The surface that this binder covers on the Mur ligase N-terminal catalytic domain-containing protein of a Chloroflexota bacterium consists mainly of a helix near the end of the target chain, its short tail and a neighbouring loop. The partner is a helical minibinder of 66 residues. All structures and binding effects described here are computed, and none is measured.

The target sequence is: MRLDELARGAGAVLEGDPEVEITGIAYDSRRVSPGDLFVAVHGLHVDGHHYVGDAVAKGAAAIALERRVEVPKGVAVLRMPSTRIGLAELSAEFYGPVR

The starting binder sequence is: DRIREFEAAEKAMAKFRRKMSKSSGKFDSAKFEKEKSELLKKAKESGDSPVAAMTDLMEKFRKENQ

A model of the two together, with the target as the first chain:
Amino acid sequence: MRLDELARGAGAVLEGDPEVEITGIAYDSRRVSPGDLFVAVHGLHVDGHHYVGDAVAKGAAAIALERRVEVPKGVAVLRMPSTRIGLAELSAEFYGPVR
Amino acid sequence: DRIREFEAAEKAMAKFRRKMSKSSGKFDSAKFEKEKSELLKKAKESGDSPVAAMTDLMEKFRKENQ
């Protein structure tokens, strides 16, 4: 699924290559696979924003953020007010069959 | 806040259910609704985010219906 389609479905602001192919969604940096959109979620115990570098090293094709953090050069970013709310919208768009 | 998170999770799961029901004859919507209700109840009780549980549930049902 193209990154720009996900961004539009979730109402996110896209920075970078809109044609990036997304093949999975991960919110846990330890479970990132190549082609994943890594969604940095601030949970009760772990803030995913601290693991963007790890996610990119594991092959994340793009990163979704609710605040500014350092992102490796050339990596596309989705920006949204809340990645917890955004993860719900992104997951419904990605896991639901296309049209 | 948490009310908006629960609302977002419910909306997303309803959208997913509609999409799966239209695209897959094997999709067990009753099972999905039961597991959804249990996960949301646990999230309310524990204080955990319902969205992570919802994402896992969607992934599970997508794989079972492939």

The binder's first helix runs along the target from Arg84, past Ala88 and Glu93, to Pro97 in the tail. Its third helix lies alongside, covering target Leu87, Ser91 and Tyr95 and the loop residue Tyr27. Each step makes one swap in the current lead, the best design so far.

The first step, Glu5Lys, reverses the charge of a first-helix residue that rests against target Arg84 and forms a salt bridge with it. In the event of this swap, predicted affinity falls sharply. The binder can no longer be placed reliably, probably because an attraction to the arginine has become a repulsion. The starting design remains the current lead.

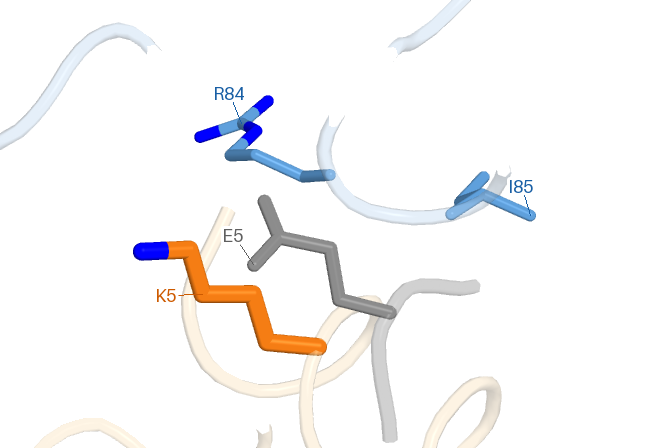
Glu5Lys, with the old side chain in gray, the new one in orange and target Arg84 and Ile85 in blue. Throughout, dashed lines are the polar contacts of just the one model drawn; some don't hold up in repeat predictions, and the text doesn't count them.

Lys19Pro replaces a first-helix lysine that pairs with target Glu93 and lies against Gly96. If the binder is edited this way, it is expected to bind less strongly, so the lysine stays. Proline only grazes target Pro97, while binder Phe16 loses Gly96 and binder Ser23 loses Pro97. The missing salt bridge and proline's tendency to distort helices may both contribute.

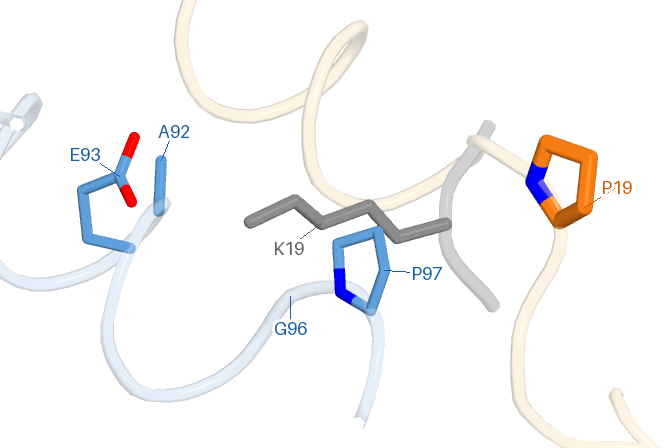
Lys19Pro beside target Ala92, Glu93, Gly96 and Pro97.

Met20Ile alters the next residue, which leans on Pro97 in the target's tail. With this swap, the modelled hold on the target tightens, and the variant becomes the current lead. Ile20 contacts target Gly96 and Val98, and its backbone hydrogen-bonds to that of Gly96. Binder Phe16 gains target Ala92, and binder Ser23 both touches Val98 and bonds to its backbone. The shorter, branched side chain seems to let the tail settle closer.

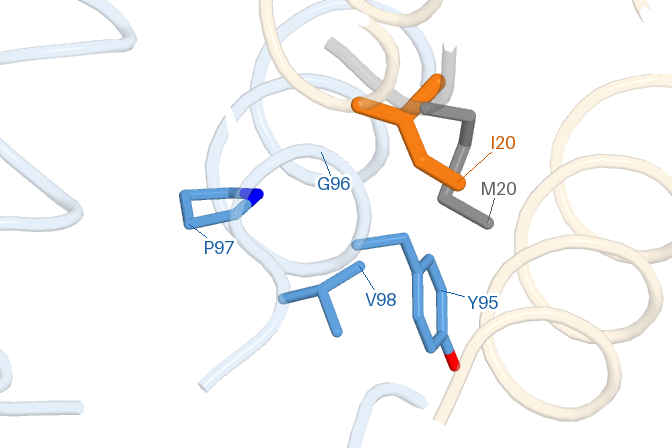
Met20Ile beside target Tyr95, Gly96, Pro97 and Val98.

Asn65Asp puts a charge at the end of the third helix, where asparagine just brushes target Val98. Affinity is predicted to decrease, and the swap is dropped. Aspartate makes no lasting contact, binder Lys15 and Phe16 lose target Ala92, and the backbone bond of Ile20 disappears. A negative charge may unsettle the end of the target chain, although so faint a contact explains little.

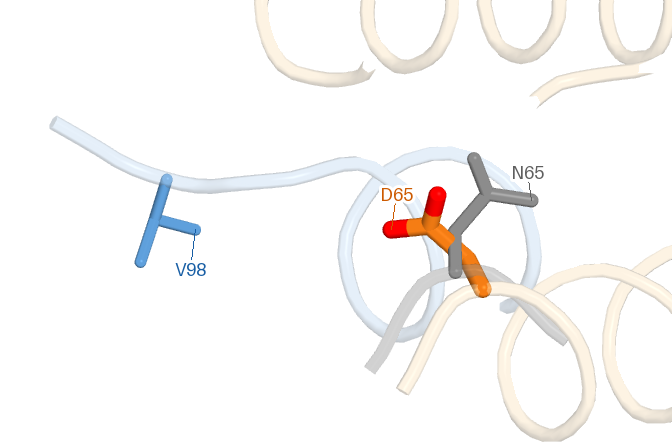
Asn65Asp near target Val98.

Thr55Leu changes a third-helix residue that sits against target Tyr27 and Ser91 and hydrogen-bonds to the serine. So edited, the binder is expected to bind far less strongly, and threonine is kept. Leucine touches target Tyr27 and Tyr95 but leaves Ser91. Although the first helix picks up contacts with target Ile85 and Pro97, Phe16 and Ile20 lose some of theirs. Removing the hydroxyl is a likely cause, perhaps compounded by added bulk.

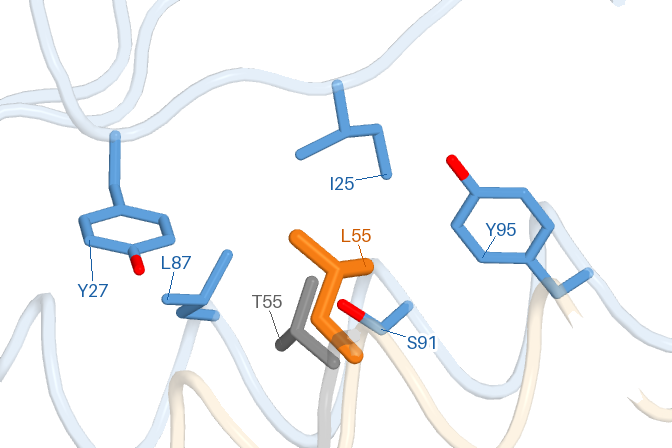
Thr55Leu among target Tyr27, Leu87, Ser91 and Tyr95.

Further along the third helix, Arg62Leu replaces an arginine that hydrogen-bonds to the target backbone at Phe94 and Pro97 and lies across Tyr95 and Val98. With leucine, the computed hold loosens greatly, and the current lead stands. Only the Tyr95 contact survives at this position, and binder Phe16 and Ile20 again lose contacts. Arginine plausibly anchors the tail through its exposed carbonyl groups, which a hydrocarbon side chain cannot do.

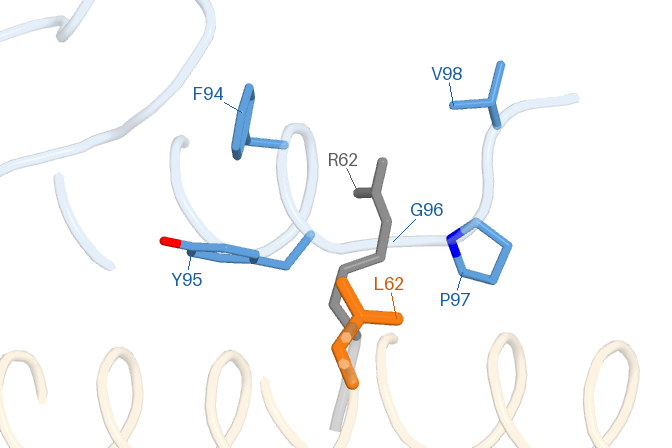
Arg62Leu beside the target stretch from Phe94 to Val98.

Asp48Glu lengthens a binder loop residue that only skims target Leu44. Predicted affinity stays about level, and the swap is not carried forward. Glutamate makes the same marginal contact, suggesting that extra reach offers little at this edge.

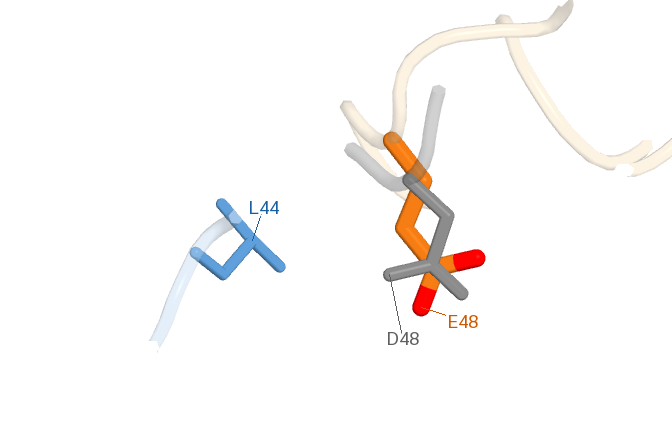
Asp48Glu near target Leu44.

Glu5Asp shortens the first-helix acid that pairs with target Arg84. If the binder carries this swap, it is predicted to bind more strongly, and this version becomes the current lead. Aspartate retains both the packing and the salt bridge, so the contacts alone do not explain the gain. A shorter side chain may give up less freedom on pairing. Taken with the lysine result, this points to a preference for negative charge here.

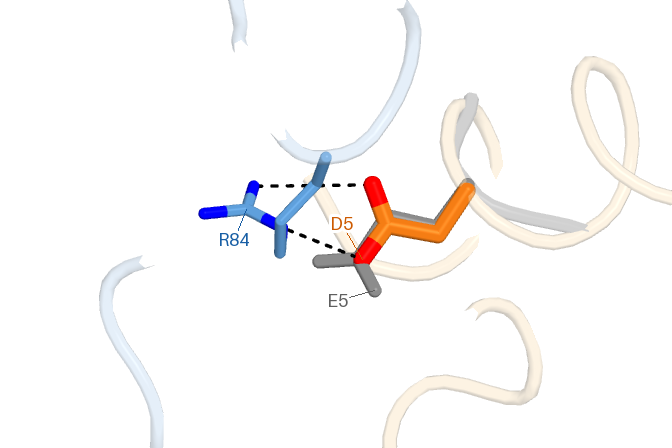
Glu5Asp beside target Arg84.

Lys11Arg exchanges one basic residue for another in the first helix, where lysine lightly touches target Glu89. With arginine, the modelled hold is essentially unchanged, and Lys11 remains. The new side chain grazes target Ile85 and Glu89, and binder Lys19 gains Pro97. The position is probably too peripheral for this exchange to matter.

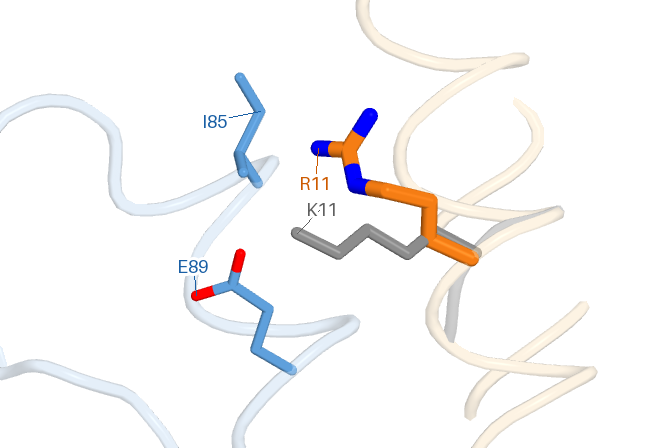
Lys11Arg near target Ile85 and Glu89.

Phe16Ser removes a first-helix ring that covers target Ala92, Tyr95 and Gly96. In this event, predicted affinity drops steeply, and phenylalanine is retained. No dependable bound arrangement emerges for the variant. Small, polar serine presumably leaves a gap where the ring buries nonpolar surface at the end of the target helix.

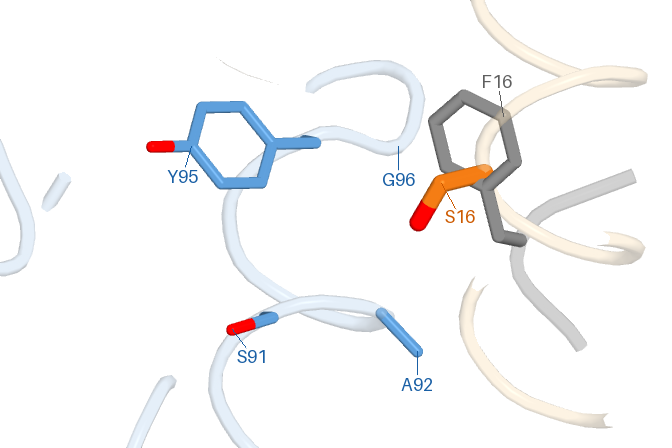
Phe16Ser beside target Ser91, Ala92, Tyr95 and Gly96.

Val51Glu introduces an acid early in the third helix, where valine contacts target Arg84, Leu87 and Ala88. The edited binder is expected to bind more strongly and takes over as the current lead. Glutamate rests against Arg84 and Leu87 but gives up Ala88. Its methylene groups may preserve enough packing while its charge complements the arginine, though no salt bridge is seen.

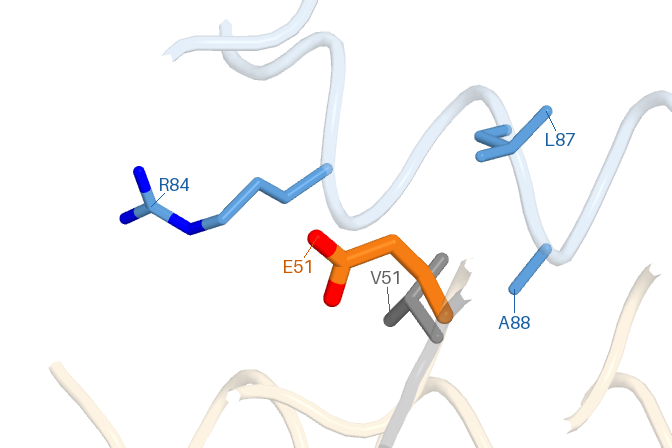
Val51Glu beside target Arg84, Leu87 and Ala88.

Thr55Val revisits the threonine, which now touches target Tyr27, Leu87 and Ser91 and still bonds to the serine. With valine, the predicted hold loosens greatly, and the swap is rejected. Valine keeps Tyr27 and Leu87 but loses Ser91. Binder Met54 gains target Ala88, whereas Lys15 and Ser23 shed contacts. Because valine nearly matches threonine in shape, and leucine also fares badly, the hydroxyl appears to be the important feature.

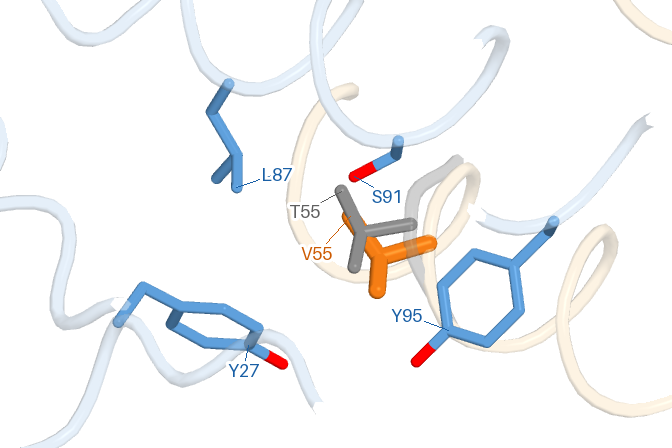
Thr55Val among target Tyr27, Leu87, Ser91 and Tyr95.

Met58Phe places a ring where a third-helix methionine fits against target Ser91, Ala92 and Tyr95. Computed affinity decreases sharply, so methionine stays. Phenylalanine reaches the same residues, and binder Met54 gains target Ala88. However, binder Thr55 loses Leu87, Asp56 loses its packing against Tyr27, and Ser23 loses a bond to the Gly96 backbone. The rigid ring may push its neighbours out of position where flexible methionine adapts.

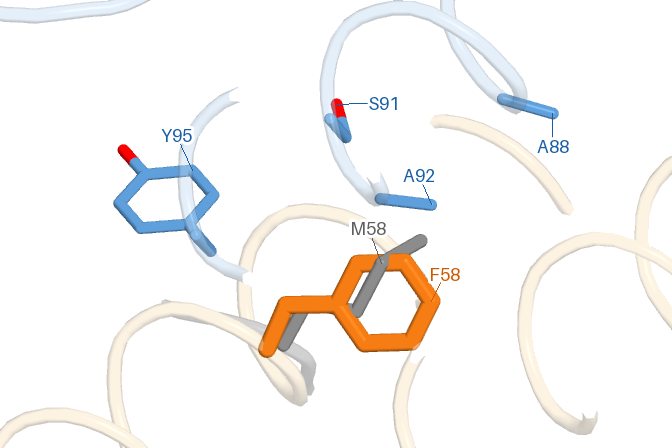
Met58Phe beside target Ala88, Ser91, Ala92 and Tyr95.

Asp1Tyr changes the binder's first residue, which has only glancing contact with target Arg84. Edited in this way, the binder is predicted to bind much less strongly, and the current lead is unchanged. Tyrosine finds no steady partner, binder Glu51 shifts from target Leu87 to Ala88, and Lys15 and Ser23 lose some packing. Removing negative charge near Arg84 may matter, but the contacts hardly account for so large an effect.

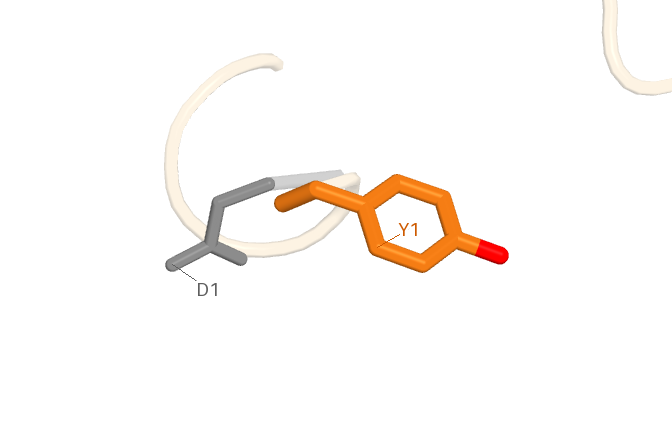
Asp1Tyr, with no target residue close enough to be drawn.

Arg4Phe replaces a first-helix arginine that just reaches target Ile85. With this swap, the modelled hold weakens greatly, and arginine is kept. Phenylalanine brushes target Leu44 and Arg84, while distant binder Arg62 loses its bond to the Pro97 backbone. This suggests a shift of the whole binder, though the cause is unclear.

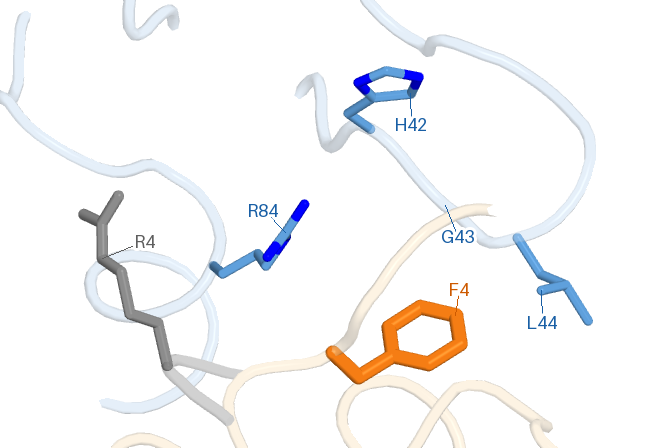
Arg4Phe, with the old binder laid onto the new pose, near target His42, Gly43, Leu44 and Arg84.

Ala12Val enlarges a first-helix residue that sits against target Ala88. Affinity is expected to fall substantially, and the swap is discarded. Valine touches both Ala88 and Glu89, but binder Lys15 loses its packing against target Ala92, as does Asp56 against Tyr27. The helices probably approach too closely here to accommodate a branched side chain.

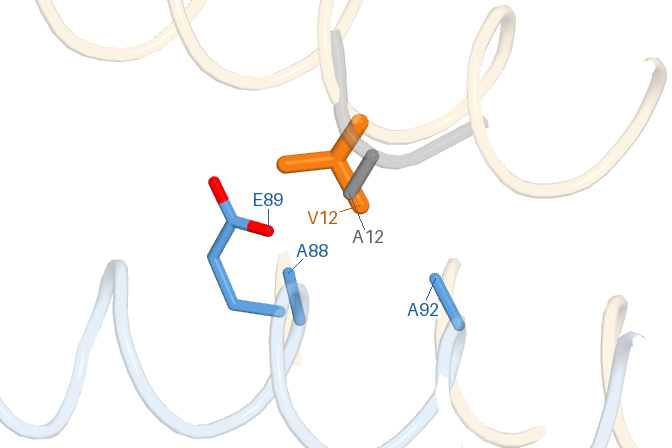
Ala12Val beside target Ala88, Glu89 and Ala92.

Asp48Asn neutralizes the binder loop residue that skims target Leu44. If edited this way, the binder is predicted to bind about as strongly, and aspartate remains. Asparagine makes the same faint contact, so neither charge nor a small change in length seems important here.

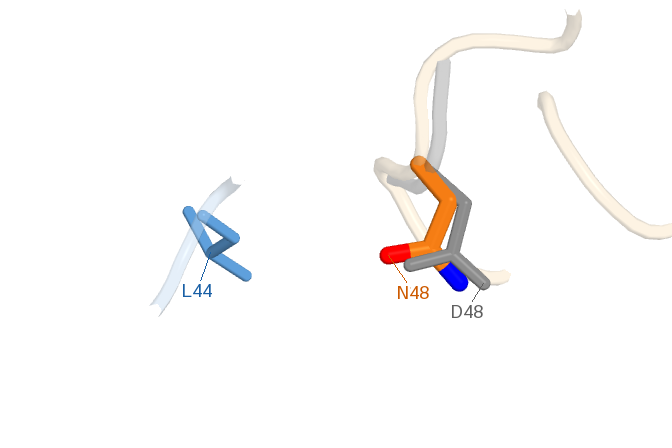
Asp48Asn near target Leu44.

The best design overall carries Glu5Asp, Met20Ile and Val51Glu. Its interface is modelled with confidence, and it is predicted to bind far better than the starting binder.

Its sequence is: DRIRDFEAAEKAMAKFRRKISKSSGKFDSAKFEKEKSELLKKAKESGDSPEAAMTDLMEKFRKENQ

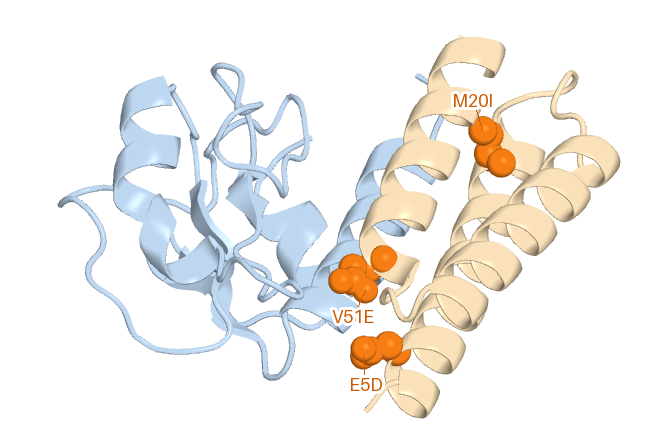
The final complex, with the target in pale blue, the binder in pale orange and the side chains changed by Glu5Asp, Met20Ile and Val51Glu as orange spheres.

The predictions favor a binder that meets target Arg84 with acidic side chains: aspartate at position 5 for the salt bridge, glutamate at 51 and possibly the aspartate at 1. Along the target helix, they favor a close fit built from small Ala12, aromatic Phe16 and flexible Met58, with the hydroxyl of Thr55 bonding to target Ser91 and the lysines at 15 and 19 pairing with target Glu93. The tail appears best held by branched, nonpolar Ile20, together with hydrogen bonds from Ser23 and Arg62 to the target backbone.

Conservative swaps at binder positions 11 and 48 make little predicted difference. The predictions argue against positive charge at 5, proline at 19, added bulk at 12 or 58, a small polar residue at 16, and nonpolar replacements at 55 or 62. They also disfavor aromatic residues at 1 and 4 and an acid at 65, even though these positions lie at the margins of the interface.